# Nanobody substitutions against a cupin type-2 domain-containing protein

Target, a cupin type-2 domain-containing protein: MAAQVFLKRGCVVASHRHESEQLTYILEGSLEFTLPSGKVRVGEGQVLVIPSNMEHGAMALEDTLDLDIFSPIREGWLTGQDHYLRRER

Starting nanobody (both chains are numbered sequentially): QVQLQESGGGLVQTGGSLRLSCKASGRTSSIRTMAWSRQAPGKQREFVASIWVSFGITYYSGSVKGRFTVSRDNAKETVYLQMNDLKPEDSAVYYCAALKYPVAGWTAGEADYWGRGTQVTVSS

The predicted pose of the binder on its target:
């Protein structure tokens, strides 16, 4: 799944995490990401990959247009430990 | 064909808190983003916060970060704005907005549906 996100300078993406792996490609401007490893600036033409379930947030250092691509890791909730459905699920 | 109804506005002292609600009704399955904007007298409408329905990712203007929290109750088709540490400059009519497009972002002029607004007044 892909989305374009426009952030005016100073706007904030609240820190969060999700199961999907995220690829962020900066089309214009720059973001400062806050990751467990520290702060990372990502500018025009650069890419950041955010692994599944990694906590992250961001702040727009200038008016920024980014493209976020989410890739679900796997949705195996019909199998495994939730054995309330059919067994071969 | 979506209607948005805000509630929870009122008069509050500086430093106080309010929680706004926005209930969506009608063909709500098409909504991808819900947002809050505000307009003070003599000022242009400005973006406050938004939530991307599918992922629950939240976005805030720099002026409200750390003080305001947007959230959604999926079962009730309701979005909330918790406003803490209110200041006189937060006084405005607060509008709920909804977008049908999956663009997770905010530009104050780009919404498919708007609510009627609810007044928030912060006394000094």
């Amino acid at each position: 799944m892909a989305a374009q996100v426009f952030l005016k300078r100073g706007c904030v993406v609240a820190s969060h995490r999700h199961e999907s792996e995220q690829l962020t490609y900066i089309l214009e401007g720059s973001l400062e990401f806050t990751l467990p490893s520290g702060k990372v600036r990502v500018g025009e033409g650069q890419v950041l990959v955010i692994p599944s379930n990694m906590e992250h947030g961001a702040m727009a250092l200038e008016d920024t247009l980014d493209l976020d691509i989410f890739s679900p890791i796997r949705e195996g909730w019909l199998t495994g430990q939730d054995h309330y459905l059919r067994r071969e699920r | 064909q979506v209607q948005l109804q805000e509630s929870g506005g009122g008069l509050v002292q500086t430093g106080g808190s309010l929680r706004l609600s926005c209930k969506a009704s009608g063909r709500t399955s098409s909504i991808r983003t819900m947002a809050w904007s505000r307009q003070a007298p003599g000022k242009q409408r400005e973006f406050v916060a938004s939530i991307w329905v599918s992922f629950g990712i939240t976005y805030y203007s720099g002026s409200v970060k750390g003080r305001f929290t947007v959230s959604r109750d999926n079962a009730k088709e309701t979005v909330y704005l918790q406003m803490n540490d209110l200041k006189p400059e937060d006084s405005a009519v607060y509008y709920c907005a909804a977008l049908k497009y999956p663009v997770a972002g905010w530009t104050a002029g780009e919404a498919d549906y708007w609510g009627r607004g609810t007044q928030v007044t912060v006394s000094s």

All structures and binding changes here are computational predictions, and none has been checked by measurement.

## 1. Ile57→Thr

Ile57, in the binder's CDR2, rests against the target's His16, His18 and Phe70. With Ile57→Thr, predicted affinity falls sharply, and the binder can no longer be placed reliably. Threonine keeps the branched shape but is shorter and carries a hydroxyl, so these rings probably need a larger, nonpolar partner.

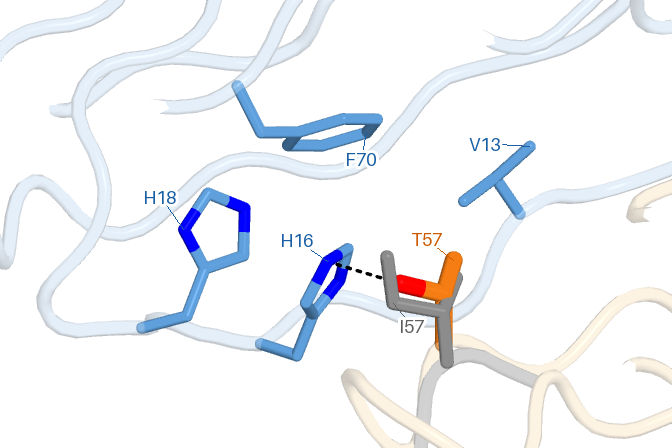
Ile57→Thr beside His16, His18 and Phe70, with the old side chain gray, the new one orange and target residues blue. These views use one predicted model apiece and draw its polar contacts as dashes; the text goes by what most predictions agree on, which may be fewer bonds.

## 2. Tyr59→Ser + Pro102→Leu

The binder's Tyr59 (CDR2) covers target Leu7 and Val13, while Pro102 (CDR3) only grazes Ala3. For this variant, predicted affinity falls relative to the starting design. No dependable binding mode emerges. Serine would leave a hydrophobic patch uncovered, though losing proline's rigidity could also contribute.

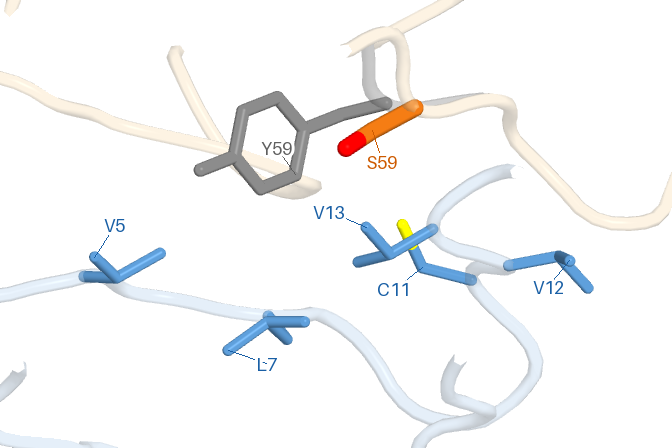
Tyr59→Ser near target Val5, Leu7 and Val13.

## 3. Trp52→Tyr + Phe55→Leu + Pro102→Tyr

In CDR2, Trp52 contacts target Met1, Ala3 and Phe70, and Phe55 contacts Met1, His18, Ser20 and Phe70. Pro102 skims the target's Ala3. In this variant, predicted recognition is much poorer than in the starting design, and the placement is uncertain. Shrinking neighboring aromatics may hollow out the interface, but the substitutions cannot be judged separately.

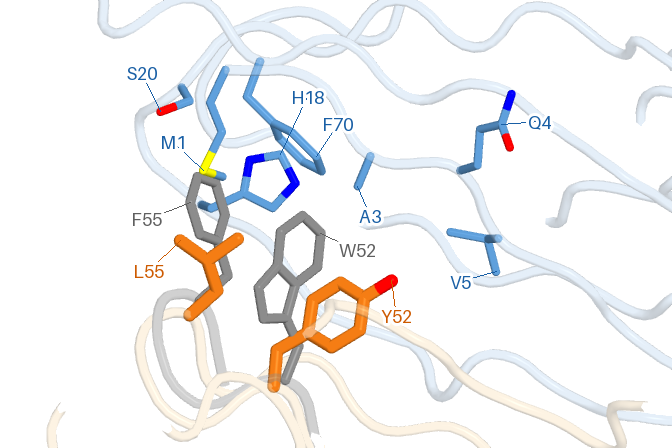
Trp52→Tyr + Phe55→Leu on the earlier pose, near target Met1, Ala3 and Phe70.

## 4. Phe55→Tyr + Ile57→Val + Gly105→Ala

The binder's Phe55 and Ile57 share the target's His18 and Phe70, and Gly105 in CDR3 brushes Phe6. With these substitutions, predicted affinity drops steeply. The model finds no convincing arrangement. An added hydroxyl, a shortened hydrophobe or a less flexible backbone could each be responsible.

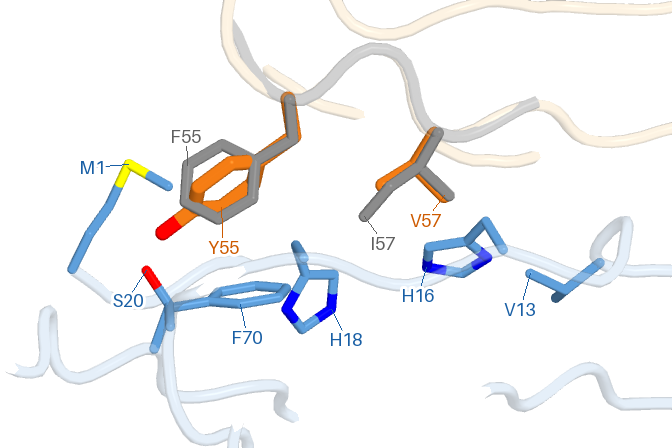
Phe55→Tyr + Ile57→Val on the earlier pose, near target His16, His18 and Phe70.

## 5. Phe55→Asn

The binder's Phe55 lies against target Met1, His18, Ser20 and Phe70. For the Phe55→Asn variant, predicted affinity falls far below the starting design's, with no trustworthy pose. A small polar amide is probably a poor replacement for a hydrophobic surface next to methionine and phenylalanine.

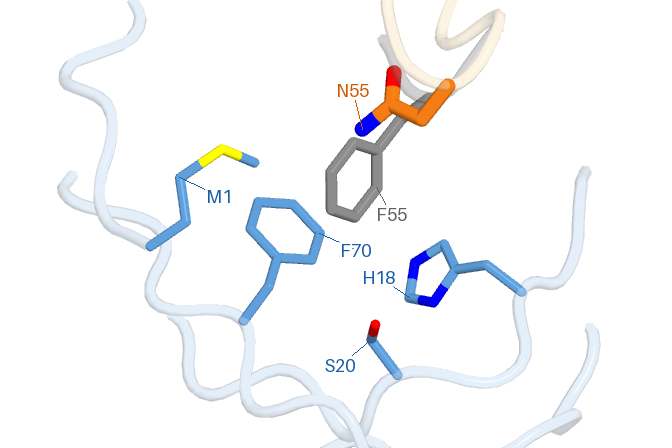
Phe55→Asn on the earlier pose, near target Met1, His18, Ser20 and Phe70.

## 6. Ile57→Glu + Val103→Leu

Ile57 meets the target's His16, His18 and Phe70, whereas Val103 in CDR3 just reaches Gln4. In this variant, predicted recognition is far poorer, and the binder's position is unresolved. Burying a carboxylate is costly, which makes Glu57 the likelier cause, although Leu103 is not tested alone.

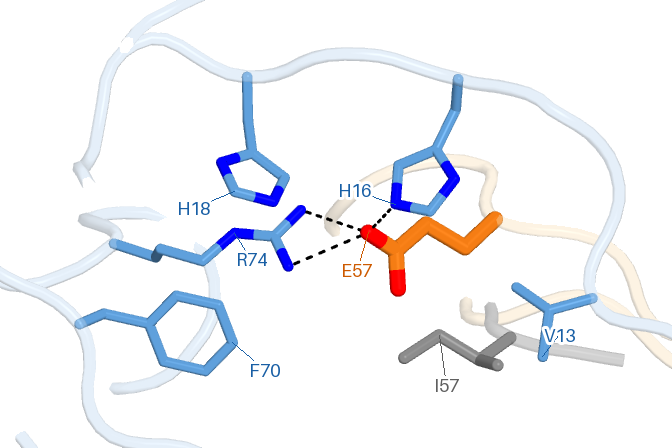
Ile57→Glu near target His16, His18 and Phe70.

## 7. Phe55→Arg + Ile57→Val + Trp106→Arg

Phe55 and Ile57 cover the target's His18 and Phe70, and Trp106 in CDR3 has marginal contact with Phe6. With these substitutions, predicted affinity falls heavily. No reliable complex is obtained. Swapping aromatics for charges while trimming Ile57 plausibly removes too much nonpolar surface.

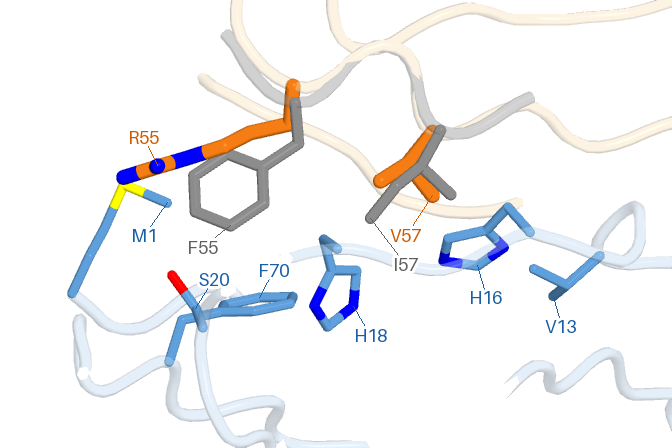
Phe55→Arg + Ile57→Val on the earlier pose, near target Met1, His18 and Phe70.

## 8. Val103→Arg

The binder's Val103 makes only glancing contact with target Gln4. For the Val103→Arg variant, predicted affinity rises, making it the best design so far.

Arg103 lies against the target's Phe6, and the binder settles into a shifted position. Its Trp52 and Pro102 now reach Val5, and Ala104 reaches Leu7, while Ile57 leaves Phe70. Arginine's long chain and flat, charged tip suit an aromatic ring, but the benefit may also come from the wider rearrangement.

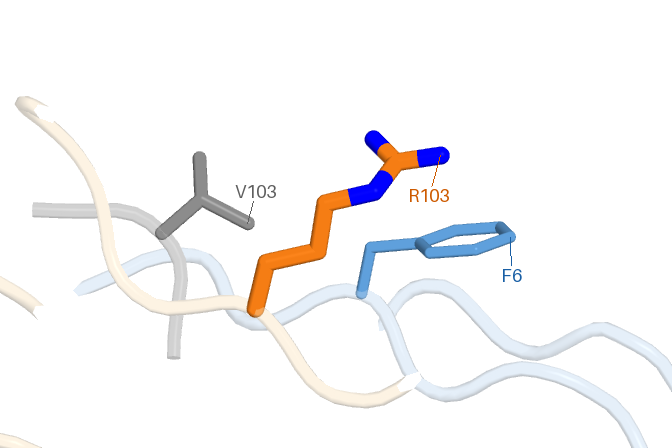
Val103→Arg beside target Phe6, with the old binder laid onto the new pose.

## 9. Ser30→Phe + Phe55→Leu + Pro102→Val

Ser30 in CDR1 has no lasting target contact. Phe55 now rests on the target's Met1, and Pro102 on Val5. In this variant, predicted recognition improves over the best design so far, and all three substitutions are carried forward.

Leu55 contacts target Phe70, and Phe30 finds no steady partner. Val102 keeps the Val5 contact and adds a backbone hydrogen bond with target Phe6. Unlike proline, valine has a backbone NH to donate, an attractive explanation that this trial does not isolate. Leu55 also appeared in trial 3, so its surroundings evidently matter.

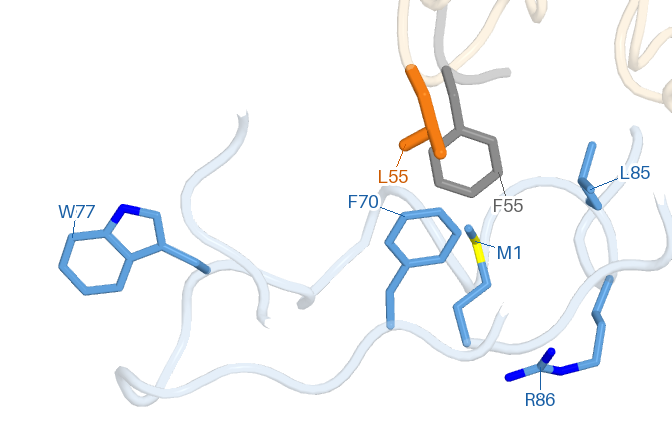
Phe55→Leu near target Met1 and Phe70.

## 10. Arg32→Lys + Ile57→Gly

Arg32 in CDR1 leans on target Leu85, and Ile57 on His16. With this pair, predicted affinity falls sharply, and the binder cannot be docked with confidence. Lysine preserves the charge, whereas glycine removes the whole side chain and loosens the backbone. Given trial 1, position 57 is the stronger suspect.

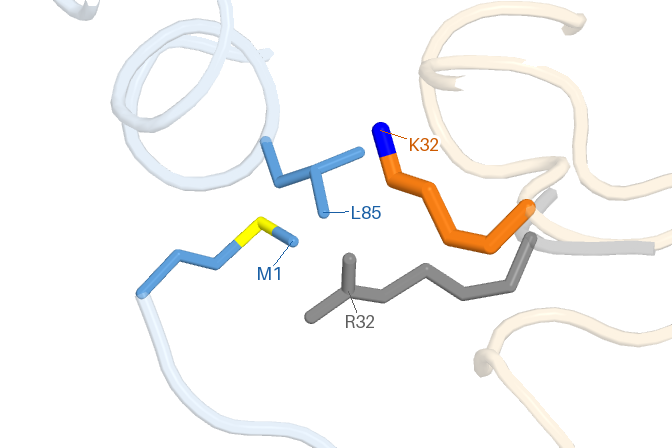
Arg32→Lys on the earlier pose, near target Met1 and Leu85.

## 11. Leu55→Phe + Tyr59→Leu + Gly105→Arg

Leu55 contacts the target's Phe70, Tyr59 spans Val5, Leu7 and Val13, and Gly105 lightly touches Lys8 and Cys11. For this variant, predicted affinity falls well below the best design so far, with no credible placement. Phe55 was tolerated earlier, so the likelier problems are losing the broad Tyr59 ring or putting a bulky positive charge near target Lys8.

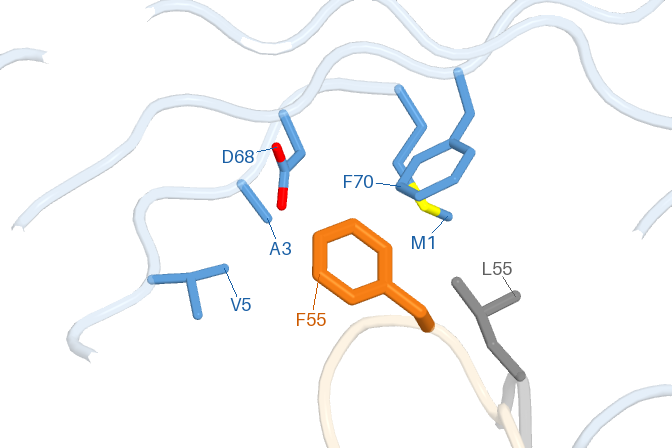
Leu55→Phe near target Met1, Val5 and Phe70.

## 12. Thr58→Ala + Tyr101→Ser

Thr58 in CDR2 forms a backbone hydrogen bond with target Ala14, and Tyr101 in CDR3 has no persistent contact. In this variant, predicted recognition improves, and it becomes the best design so far.

Ala58 keeps the hydrogen bond, which needs no particular side chain. Ser101 stays clear of the target, and the binder's Ala104 loses its contact with Leu7. These contacts do not explain the gain.

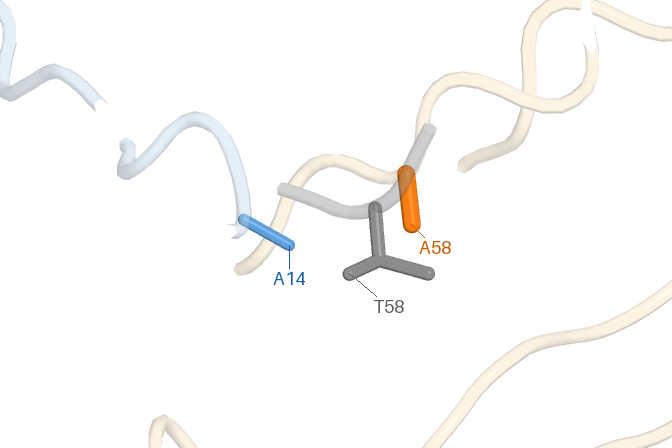
Thr58→Ala beside target Ala14.

## 13. Ser54→Val + Thr107→Ser + Ala108→Pro

Ser54 in CDR2 and Thr107 and Ala108 in CDR3 make no steady target contacts. With these substitutions, predicted affinity stays about where it was, so they are not kept. Val54 grazes target Trp77 and Gln81, Leu55 reaches Trp77, and Ala104 regains Leu7. The new CDR3 residues remain off the target, and the added contacts seem to contribute little.

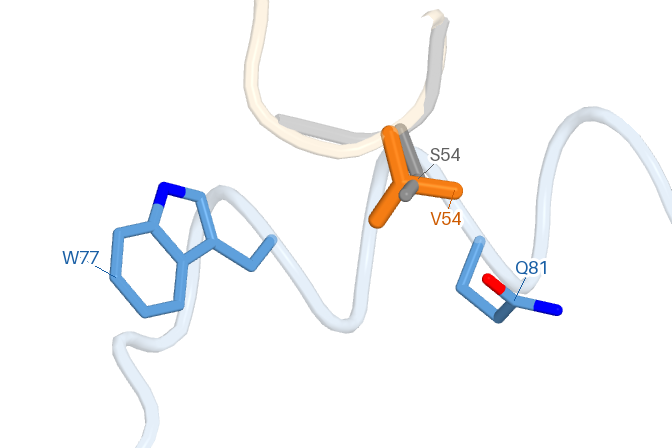
Ser54→Val near target Trp77 and Gln81.

## 14. Ser54→Val + Thr107→Ser + Glu110→Asp

Like Ser54 and Thr107, Glu110 in CDR3 does not consistently touch the target. For this variant, predicted affinity stays roughly level, and the best design so far stands. Val54 rests on target Trp77, and Ala104 again meets Leu7. Ser107 and Asp110 are conservative changes without steady contacts, which probably explains their tolerance.

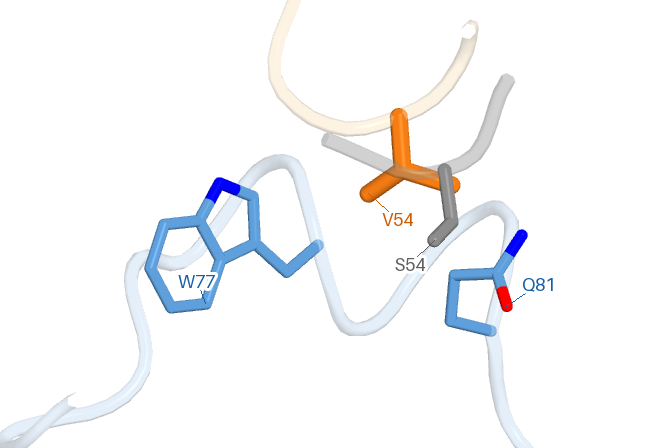
Ser54→Val with target Trp77 and Gln81.

## 15. Ser54→Phe + Val102→Tyr + Ala104→Ile

Ser54 has no steady partner. Val102 contacts target Val5 and bonds to the Phe6 backbone, while Ala104 forms backbone hydrogen bonds with Phe6 and Lys8 and sits against Cys11. In this variant, predicted recognition is much poorer than in the best design so far.

The binder shifts and those hydrogen bonds disappear. Tyr102 moves to target Met1 and Ala3, Ile104 only skims Val5, Phe6 and Leu7, and Arg103 leaves Phe6. Ile57 regains Phe70, and Phe54 finds nothing. The bulkier CDR3 side chains probably keep the backbones too far apart to pair.

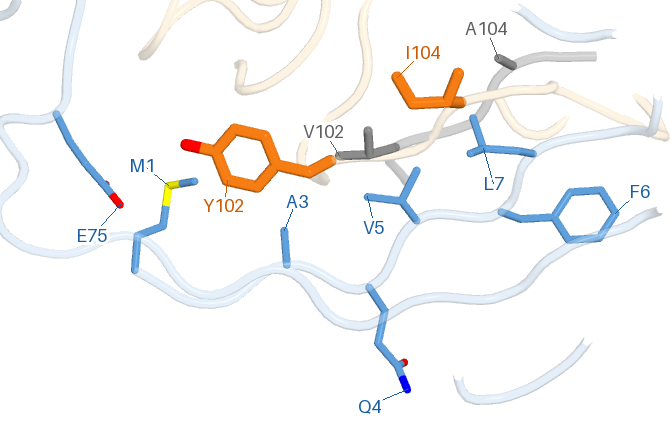
Val102→Tyr + Ala104→Ile along target Met1 and Ala3 to Leu7.

## 16. Gly26→Lys + Leu55→Val + Gly105→Asp

Gly26 in CDR1 has no steady contact, Leu55 sits against target Met1 and Phe70, and Gly105 brushes Phe6, Lys8 and Cys11. With these substitutions, predicted affinity drops steeply.

Val55 loses Phe70 and hardly reaches Met1, Trp52 loses Val5, and Lys26 stays off the target. There are gains too: Asp105 contacts Phe6 and Lys8, Ala104 meets Leu7, and the binder's Gly62 makes a backbone hydrogen bond with Gly10. These apparently do not compensate. Valine may be too short at 55, or the loop may need its glycine at 105.

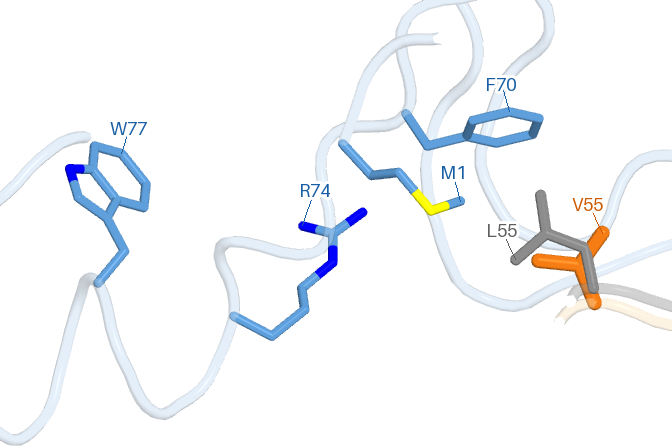
Leu55→Val near target Met1 and Phe70.

## 17. Ser54→Val

The binder's Ser54 lacks a stable target contact. For the Ser54→Val variant, predicted affinity stays about level, and the substitution is not kept. Val54 and Leu55 both contact target Trp77, and Ala104 reaches Leu7. Together with trials 13 and 14, this suggests that touching Trp77 adds little, perhaps because it lies at the rim of the interface.

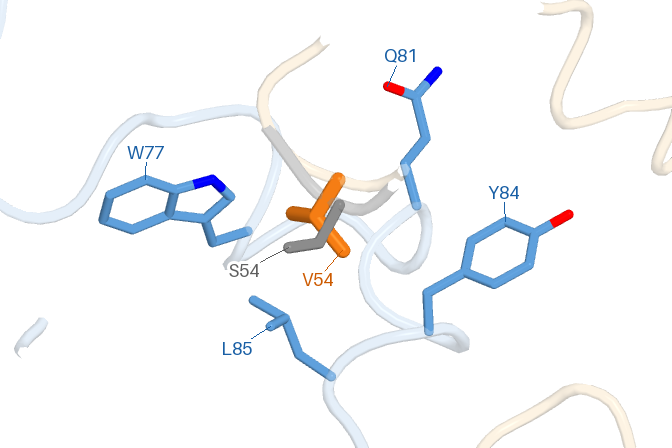
Ser54→Val near target Trp77, Gln81, Tyr84 and Leu85.

## 18. Arg103→Met

The binder's Arg103 lies against target Phe6. In the Arg103→Met variant, predicted recognition is far poorer than in the best design so far. Met103 still contacts Phe6, but the binder shifts and Trp52 loses target Val5. A long side chain alone therefore seems insufficient. Arginine's guanidinium may matter, possibly through a cation–π interaction with the ring.

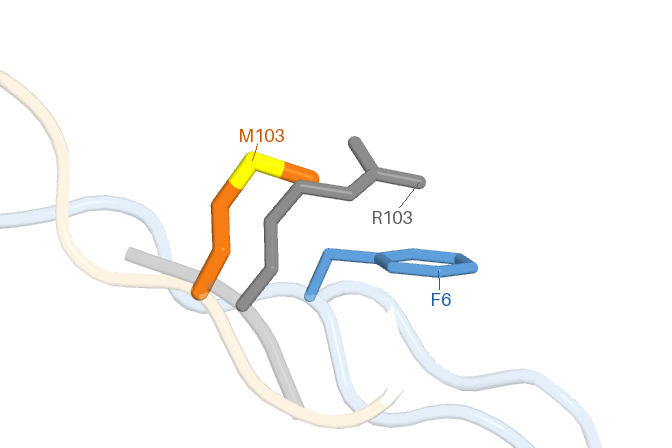
Arg103→Met beside target Phe6.

## 19. Tyr59→Gly

The binder's Tyr59 covers target Val5, Leu7 and Val13. With Tyr59→Gly, predicted affinity falls sharply. Gly59 only grazes Val12 and Val13, and the binder's Ala104 loses Cys11. The ring probably both shields the hydrophobic patch and supports the neighboring CDR3, consistent with the losses in the variants carrying serine or leucine here.

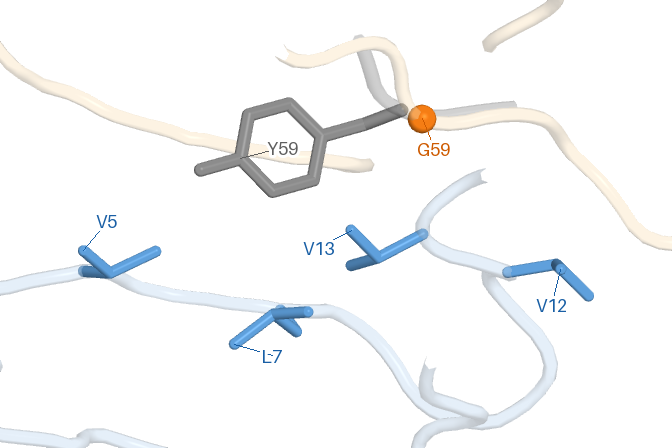
Tyr59→Gly near target Val5, Leu7, Val12 and Val13.

## The best design and what the target favors

The overall best design comes from trial 12 and carries Ser30→Phe + Phe55→Leu + Thr58→Ala + Tyr101→Ser + Pro102→Val + Val103→Arg. Its predicted binding is far better than the starting design's, and its interface is modelled with confidence.

Final sequence: QVQLQESGGGLVQTGGSLRLSCKASGRTSFIRTMAWSRQAPGKQREFVASIWVSLGIAYYSGSVKGRFTVSRDNAKETVYLQMNDLKPEDSAVYYCAALKSVRAGWTAGEADYWGRGTQVTVSS

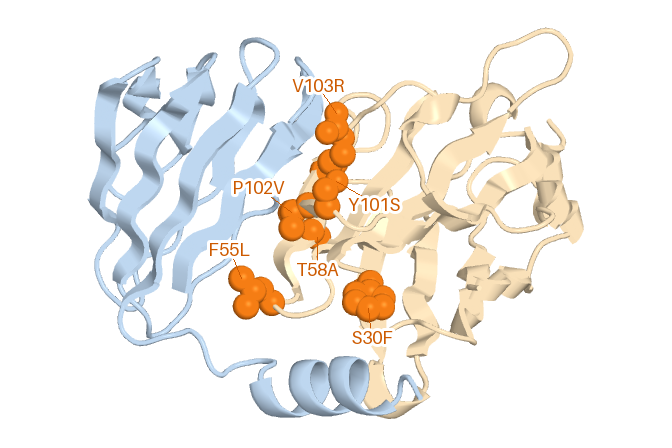
The final complex, with the target pale blue, the binder pale orange and side chains that differ from the start as orange spheres.

The predictions favor a binder that pairs its backbone with the target in two places. Binder Ala58 and Tyr60 hydrogen bond with target Ala14 and Val12, while Val102 and Ala104 bond with Phe6, and Ala104 also with Lys8. Compact side chains at 102 and 104 appear to suit this pairing, and arginine at 103, against target Phe6, is favored over valine or methionine.

Between and around these pairings, the predictions favor hydrophobic coverage: Tyr59 over target Val5, Leu7 and Val13, Trp52 over Ala3, Val5 and Phe70, Leu55 (or the original phenylalanine) by Met1 and Phe70, and Ile57 against His16. Framework Phe47 and Lys65 also contact target Cys11 and Val12, but were never varied.

The predictions argue against small or polar replacements at binder positions 55, 57 and 59, and against added bulk at 102 and 104 together. Every variant replacing Gly105 also fares worse, though always alongside other substitutions. Conservative changes at 107 and 110 look neutral, and extra contact with target Trp77 brings no clear predicted benefit.